Side-chain changes in an antibody Fv against UPF0342 protein AXF21_01340

The target was UPF0342 protein AXF21_01340: MNVYDTAHNLANAIKESQEYKDYAALKEKIDANPELSGMMKDFESKQLDLQTRQMVGEEVTEDAQKTVQELYAIVMKDPSAAAYLQAQMRFSIMMNDVYKILGDAMGIGNPQ

The starting Fv, numbered sequentially along each chain, was: VH: EVTLKESGPALVKPTQTLTLTCTFSGFSLDTPGGGVGWIRQPPGKALEWLANILSNDGKHYNPSLKNRLTISKDTSKNQVVLTMTNMDPVDTATYYCARGNSVALLVWGQGTMVTVSS VL: DIQMTQSPSSLSASVGDRVTITCLASEDIDTSPAWYQQKPGKAPKLLIYATDKLLSGVPSRFSGSGSGTDYTLTISSLQPEDFATYYCQQMINWIATFGGGTKVEIK

Predicted starting complex, target first:
């Protein structure tokens, strides 16, 4: 069993998966629209900021919550943006599962 | 309220394996996008990041220490464990655990001093 | 491996002075840096994340700025309680690197 051949086969399998194809196509569609791409990045940044403040124990202001909710509503009106968020989640779950399989195998003999 | 506390031996002999436990409360490692990290600080020196473990069991290690570190979690006990092999006197430091996410180490434990000496 | 070069390593200033601490990354870190304050015998405390976002309870005299590889922490009017060591930190792809620290002493 050749490690390089197996790694290439895994990469090809990921690229041929429906999870990757959906994510990649929708990402390209979002990136091709500068206004939508900018709004998506703004939403994701503000959502991460809100999450970060909650995690450090700060009380989340009504204004901060309202801003995130308003951006989410605007982004979700675009069907491609809504589909993109779902595809991103499914692809992320698949990749986490792949990394977990590799990590478990190496953890038996080589912790990483 | 979020708290973390480090526990483990105060003294370790050279070549021994150090095992440190981070026990936390006020959050769960089931929360997406977050994790627990380990950082050390030799006396009078800079902070050095060691490893982190995420809610999805993703693990990352300081590349300069990768073959010496193992991180694991027990979400039912709210614990994260760091193991560091082949301890040397240069590894004498205060060891911290901290709750973090993709942007920062947000809440830190008080630290535990580990001395590596014959 | 991303290196963080922090300067100066120490400084001494008077109450009321404007203090600037610089952090240079070996490659673009996409506005990711955080800044920590550490007082003697205490754990570090997060002040700023994502370049310029202050935590609640951090005095407004603290600010962060920068882009690409060049980042700064500024204290607009130094106070006696700001005597501490400050660290910058990047975390790209969950691999963290700290700067060497800047010790701020009040005259």
């Amino acid at each position: 069993m050749n490690v390089y051949d197996t790694a290439h086969n895994l990469a090809n399998a990921i690229k041929e998966s429906q999870e990757y194809k959906d994510y990649a196509a929708l990402k390209e569609k979002i990136d091709a629209n500068p206004e939508l791409s900018g709004m998506m990045k703004d939403f994701e940044s503000k959502q991460l900021d809100l999450q970060t403040r909650q995690m450090v124990g700060e009380e989340v202001t009504e204004d901060a919550q309202k801003t995130v909710q308003e951006l989410y509503a605007i982004v979700m009106k675009d069907p491609s943006a809504a589909a993109y968020l779902q595809a991103q989640m499914r692809f992320s779950i698949m990749m986490n599962d792949v990394y977990k399989i590799l990590g478990d195998a190496m953890g038996i003999g080589n912790p990483q | 309220e979020v708290t973390l506390k480090e526990s483990g031996p105060a003294l370790v002999k050279p070549t021994q394996t150090l095992t440190l436990t981070c026990t936390f409360s006020g959050f769960s490692l089931d929360t997406p996008g977050g994790g627990v990290g380990w950082i050390r600080q030799p006396p009078g020196k800079a902070l050095e990041w060691l490893a982190n473990i995420l809610s999805n069991d993703g693990k990352h290690y300081n590349p300069s220490l990768k073959n010496r570190l193992t991180i694991s979690k027990d979400t039912s006990k709210n614990q994260v464990v760091l193991t560091m092999t082949n301890m040397d006197p240069v590894d004498t430091a205060t060891y911290y655990c901290a709750r973090g996410n993709s942007v920062a180490l947000l809440v830190w434990g008080q630290g535990t001093m580990v001395t590596v000496s014959s | 491996d991303i290196q963080m070069t922090q300067s100066p390593s120490s400084l001494s200033a008077s109450v009321g002075d404007r203090v600037t601490i610089t952090c240079l990354a070996s490659e673009d870190i996409d506005t990711s840096p955080a800044w920590y304050q550490q007082k003697p015998g205490k754990a570090p405390k997060l002040l700023i994340y994502a370049t310029d976002k202050l935590l609640s309870g951090v005095p407004s005299r603290f600010s962060g700025s920068g882009s690409g590889t060049d980042y700064t922490l500024t204290i607009s009017s130094l106070q006696p309680e700001d005597f501490a060591t400050y660290y910058c930190q990047q975390m790209i792809n969950w691999i963290a690197t700290f700067g060497g620290g800047t010790k701020v002493e009040i005259k």

All structures and effects on binding described here were predicted computationally, and none was measured experimentally.

1. The first round put tryptophan in place of both heavy Arg99 and heavy Leu106, and arginine in place of light Tyr49. Arg99 had hydrogen-bonded to the backbone of target Met55, Leu106 had touched target Thr52, Met55 and Val56, and Tyr49 had met target Asp49, Thr52 and Arg53. Predicted affinity fell. The variant could not be placed reliably, leaving the responsible change unidentified.

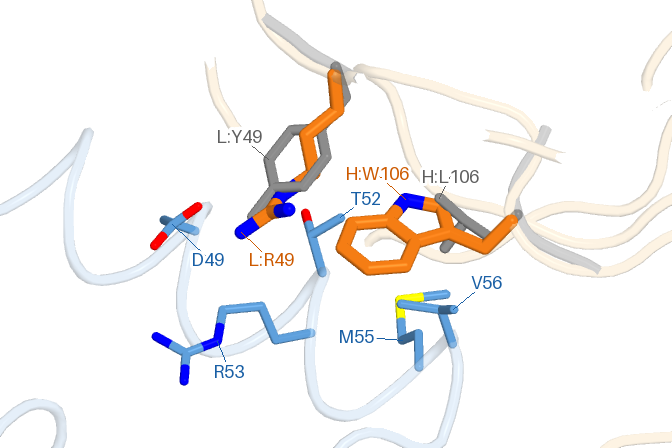
Tryptophan in place of heavy Leu106 and arginine in place of light Tyr49, overlaid on the earlier pose, with old side chains gray, new ones orange and target Asp49, Thr52, Arg53, Met55 and Val56 blue. Only one of the repeated predictions is pictured each time, with dashes for its possible hydrogen bonds; some don't hold up in repeat predictions, and the text doesn't count them.

2. Glutamine in place of heavy Arg99 came with leucine in place of heavy Gly100 and phenylalanine in place of light Leu55. Arg99 had held target Met55, Gly100 had grazed it, and Leu55 had rested against target Val56. The variant came out far behind in the prediction, with no dependable binding geometry to explain why.

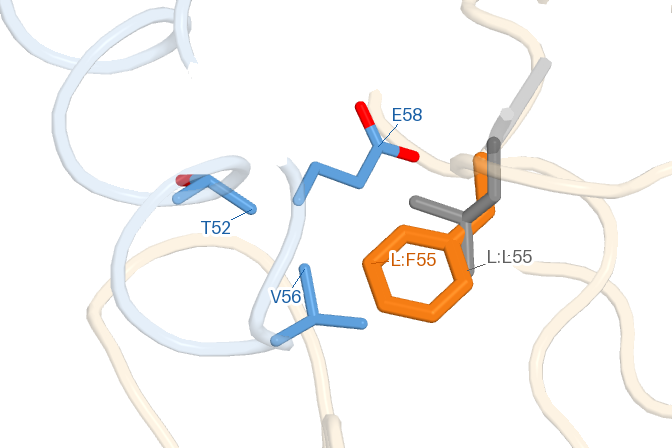
Phenylalanine in place of light Leu55, overlaid on the earlier pose beside target Thr52, Val56 and Glu58.

3. Threonine was tried in place of heavy Ser102, which had only brushed target Leu48. Predicted affinity held about level, and the starting design remained the baseline. Threonine made the same marginal contact, so its extra methyl group apparently added little, although elsewhere heavy Ser72 met target Ile108.

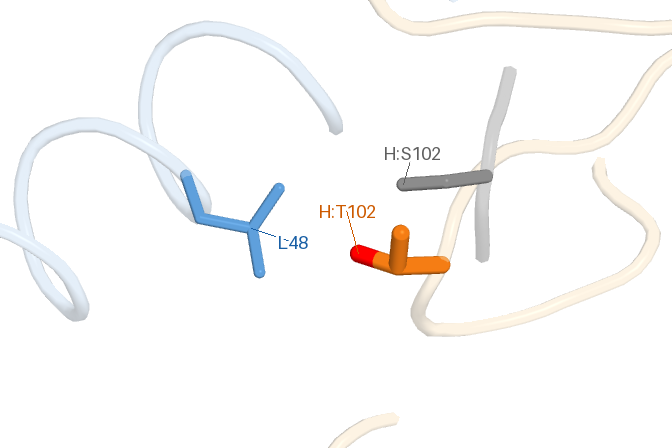
Threonine in place of heavy Ser102, beside target Leu48.

4. Histidine went in place of heavy Lys59, a CDR-H2 residue with no lasting target contact. The modelled interface improved, and this design became the baseline. His59 and heavy Ser72 lay against target Ile108, while target Lys100 gained packing from heavy Asp57 and a hydrogen bond from the backbone of heavy Ser55. A largely neutral side chain probably suited the hydrophobic isoleucine better than charged lysine did.

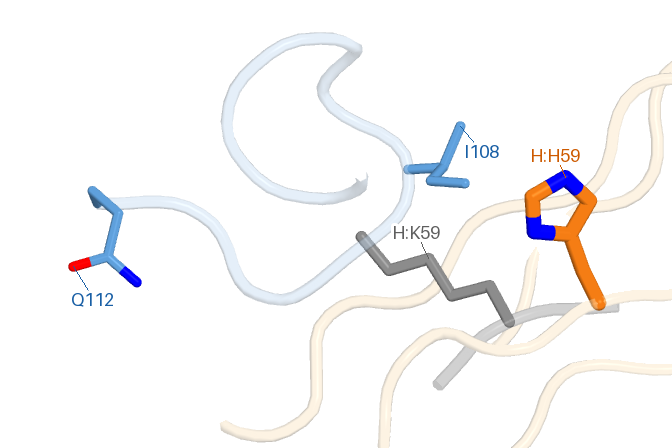
Histidine in place of heavy Lys59, with target Ile108 and Gln112.

5. The next round placed glutamate in place of heavy Gly58, which had made no consistent contact. The change was predicted to strengthen binding and was carried forward. Both the glutamate and heavy Asn56 now packed against target Tyr99. Glutamate may have offered its methylene groups to the ring while keeping a charged tip suited to polar surroundings.

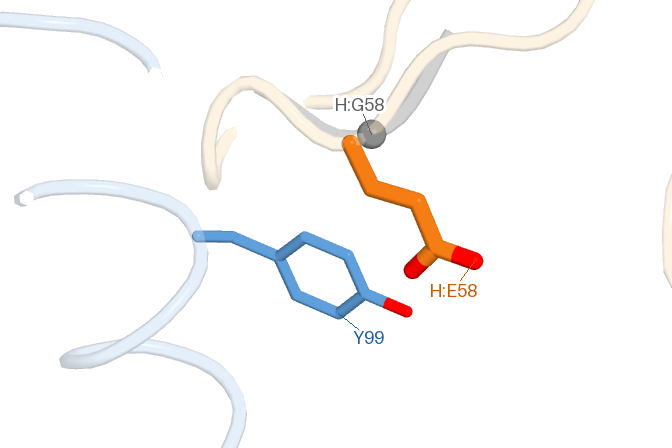
Glutamate in place of heavy Gly58, beside target Tyr99.

6. Alanine in place of light Leu55 altered the CDR-L2 side chain lying against target Val56. The result was inferior by the score and was set aside. Alanine made no steady contact, and the backbone of light Ser56 lost its hydrogen bond to target Glu58. Packing also disappeared between light Tyr49 and target Arg53, and between heavy Val103 and target Thr52. Leucine's hydrophobic reach plausibly helped seat this whole region.

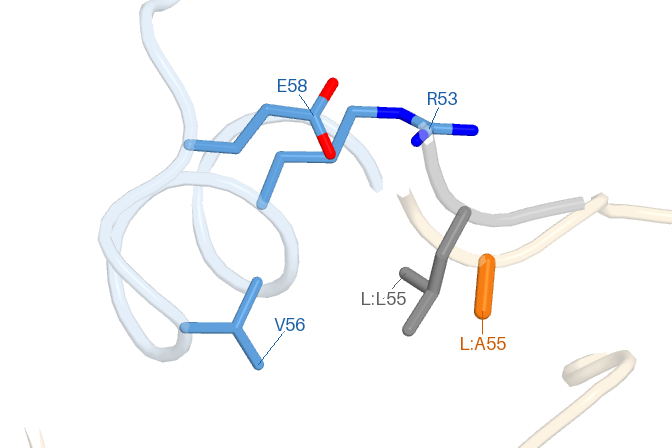
Alanine in place of light Leu55, with target Arg53, Val56 and Glu58.

7. Leucine was introduced in place of light Pro33, a CDR-L1 residue without a regular partner on the target. The prediction scarcely moved, and the baseline stood. Leucine found no partner either, which probably explained the indifference.

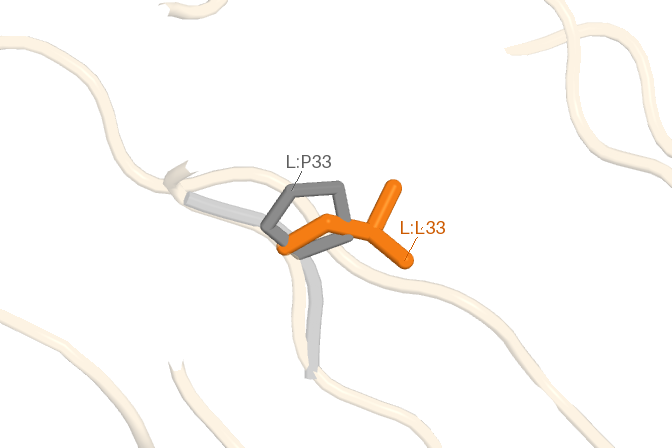
Leucine in place of light Pro33, with no target residue near enough to draw.

8. Lysine went in place of light Ser32, which had likewise lacked a stable contact. The variant was about equal by the score and was not retained. Lysine did not engage the target, and heavy Val103 lost its packing against target Thr52 at no evident cost.

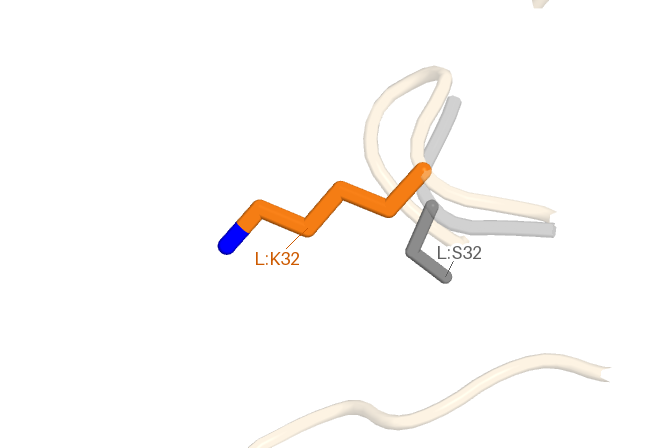
Lysine in place of light Ser32, with no target residue within drawing range.

9. This round combined valine in place of heavy Gly100, phenylalanine in place of heavy Leu105 and serine in place of light Tyr49. Gly100 had grazed target Met55, and Leu105 had made no lasting contact. Tyr49 had by now hydrogen-bonded to target Asp49 and Arg53, packing against both and against Thr52. The combination came out ahead in the prediction and became the baseline. Val100 only brushed Met55, Phe105 had no steady partner, and Ser49 just reached target Thr52, which lost packing from heavy Val103 and Leu106. These contacts did not explain the gain, and no single change could be credited.

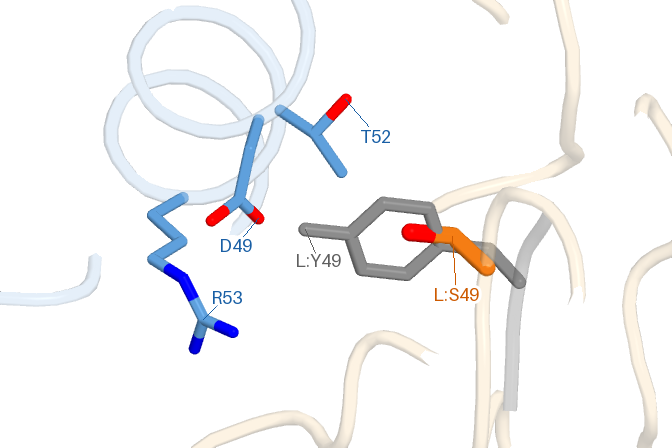
Serine in place of light Tyr49, with target Asp49, Thr52 and Arg53.

10. Leucine in place of heavy Glu58 was combined with lysine in place of both heavy His59 and light Ser32. The glutamate had rested on target Tyr99, His59 now only skimmed target Met106 and Ile108, and Ser32 had no regular contact. Predicted affinity fell sharply. Leu58 met target Asn96, Lys100 and Asn110, Lys59 formed a hydrogen bond with Asn110 through their backbones, and heavy Tyr61 reached target Gly109, while Lys32 stayed unengaged. Heavy Asn56 lost its hydrogen bond and packing with target Asn96, and heavy Asp57 left target Gly103. The new CDR-H2 contacts seemingly could not replace the old ones, though blame could not be apportioned among the changes.

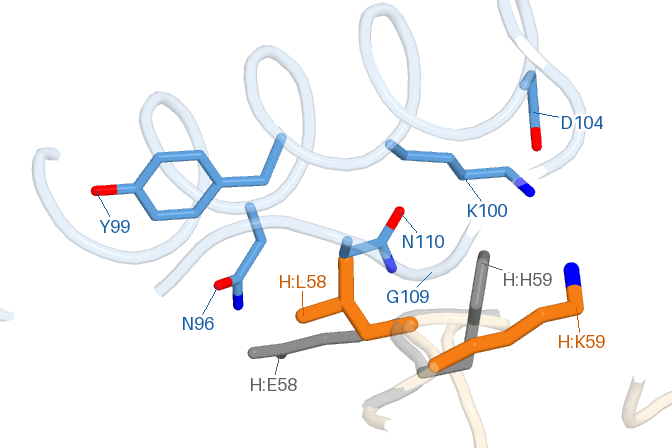
Leucine in place of heavy Glu58 and lysine in place of heavy His59, with the old binder overlaid on the new pose near target Asn96, Tyr99, Lys100 and Asn110.

11. Aspartate went in place of heavy Ser102, isoleucine in place of light Leu55 and methionine in place of light Ser56. Ser102 had brushed target Leu48, Leu55 had touched target Val56, and Ser56 had hydrogen-bonded to target Glu58 through both backbone and side chain. The modelled interface deteriorated severely, and no trustworthy placement emerged. Removing the hydroxyl that bonded to the target's carboxylate was one possible cause, but it was not tested alone.

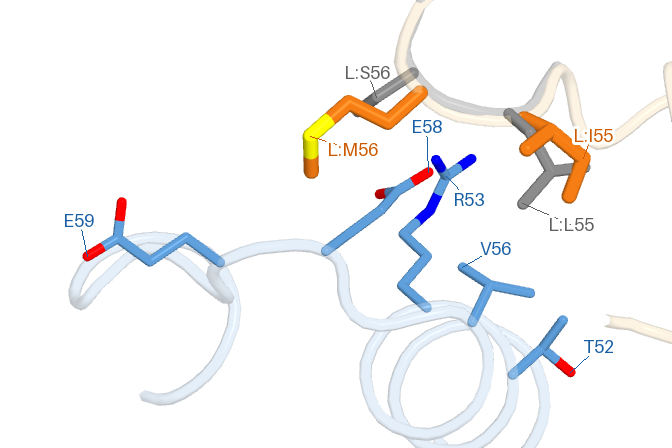
Isoleucine in place of light Leu55 and methionine in place of light Ser56, overlaid on the earlier pose near target Arg53, Val56 and Glu58.

12. Phenylalanine was tried in place of heavy Glu58, the neighbour of target Tyr99. This was predicted to weaken binding greatly. The ring still touched Tyr99, but heavy Asn56 again lost target Asn96, and heavy Asp57 lost target Gly103. A bulky, nonpolar group here apparently disturbed the adjacent loop contacts.

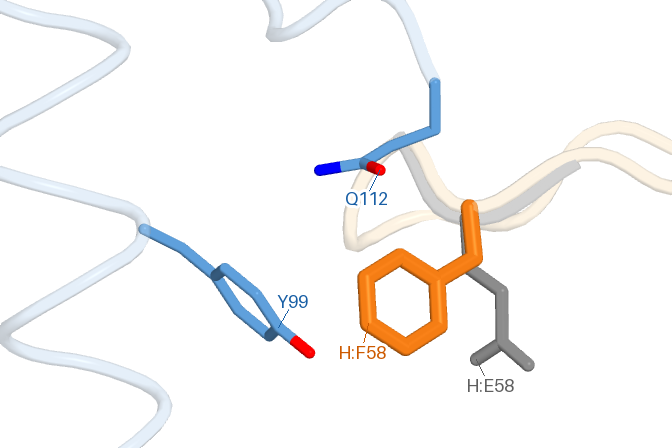
Phenylalanine in place of heavy Glu58, with the old binder overlaid on the new pose near target Tyr99 and Gln112.

13. Leucine went in place of heavy His59, which had lightly touched target Met106 and Ile108. The two designs finished about even in the prediction, so histidine stayed. Leucine packed against Ile108, and the backbone of heavy Ser55 regained its hydrogen bond to target Lys100. This suggested that histidine's earlier advantage owed more to removing lysine than to the imidazole ring itself.

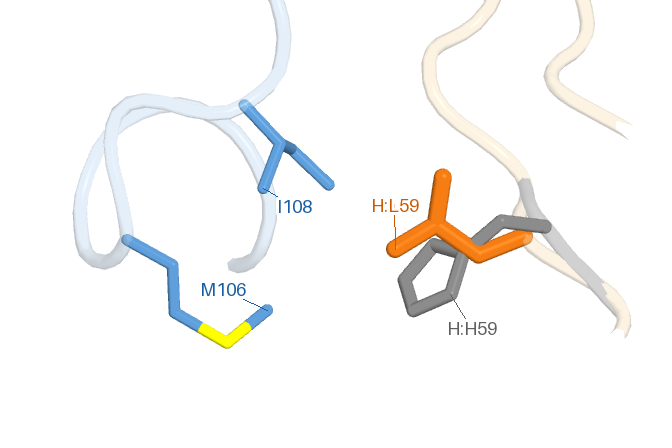
Leucine in place of heavy His59, beside target Met106 and Ile108.

14. Arginine was placed at heavy position 55, in place of a serine in glancing contact with target Lys100. The variant came out behind the baseline in the prediction. Arginine found no stable partner, heavy Asp57 left target Gly103, and target Ile108 lost both its packing with heavy Ser72 and its backbone hydrogen bond with heavy Lys73. A long cationic side chain may have been hard to accommodate near Lys100.

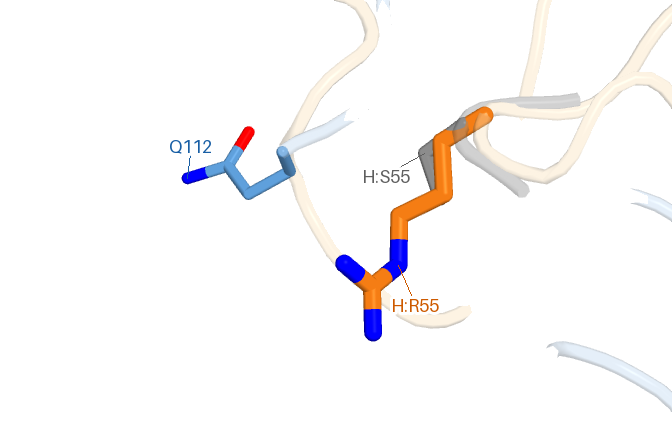
Arginine in place of heavy Ser55, with target Gln112.

15. Leucine in place of heavy Glu58, which had lain against target Tyr99, was now tested alone. Predicted affinity fell, and glutamate was retained. Leucine kept the Tyr99 contact, so packing alone did not explain the difference. Since phenylalanine had also done worse, glutamate's charge or polarity probably mattered.

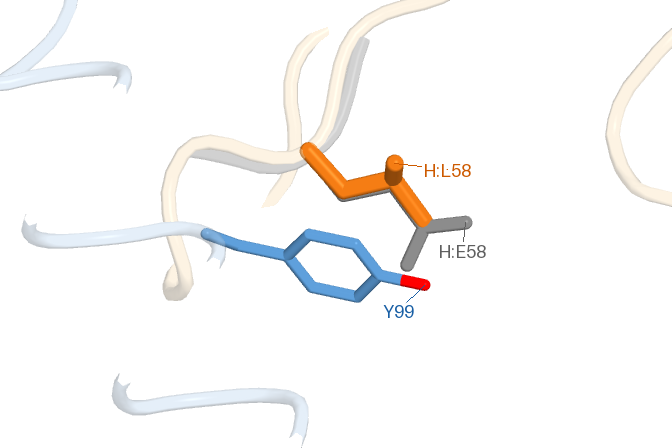
Leucine in place of heavy Glu58, beside target Tyr99.

The best design overall came from round 9. It carried heavy Glu58, His59, Val100 and Phe105 with light Ser49, had a confidently modelled interface, and was far superior to the start by the score.

Its sequence was: VH: EVTLKESGPALVKPTQTLTLTCTFSGFSLDTPGGGVGWIRQPPGKALEWLANILSNDEHHYNPSLKNRLTISKDTSKNQVVLTMTNMDPVDTATYYCARVNSVAFLVWGQGTMVTVSS VL: DIQMTQSPSSLSASVGDRVTITCLASEDIDTSPAWYQQKPGKAPKLLISATDKLLSGVPSRFSGSGSGTDYTLTISSLQPEDFATYYCQQMINWIATFGGGTKVEIK

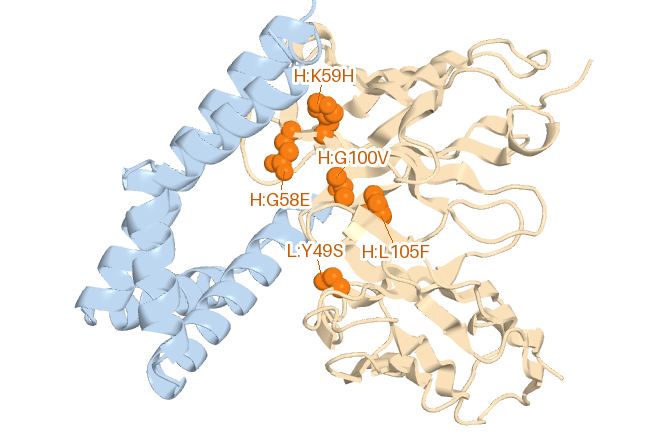
The whole final complex, with the target pale blue, the binder pale orange and side chains differing from the start as orange spheres.

Taken together, the predictions favored a binder that engaged two regions of the target. On the helix around target Met55 and Val56, the preferred design kept aliphatic side chains at heavy Val103, Leu106 and Val107 and at light Leu55. Hydrogen bonds bordered this patch, from heavy Arg99 to the target's Met55 backbone, heavy Asn101 to target Thr52, and light Ser56 to target Glu58. Of these binder residues, only Leu55 was tested alone. Heavy Val100, heavy Phe105 and light Ser49 were supported only as a set.

From target Asn96 to Pro111, the predictions favored a polar CDR-H2, with heavy Asn56 bonding to Asn96, heavy Asp57 forming a salt bridge with Lys100, and heavy Glu58 lying against Tyr99. Histidine or leucine served at heavy position 59, while heavy framework residues Ser72 to Asp74 met the target loop around Ile108. The predictions disfavored hydrophobic replacements for heavy Glu58, arginine at heavy position 55, alanine at light position 55, and the combinations that replaced heavy Arg99 or light Ser56.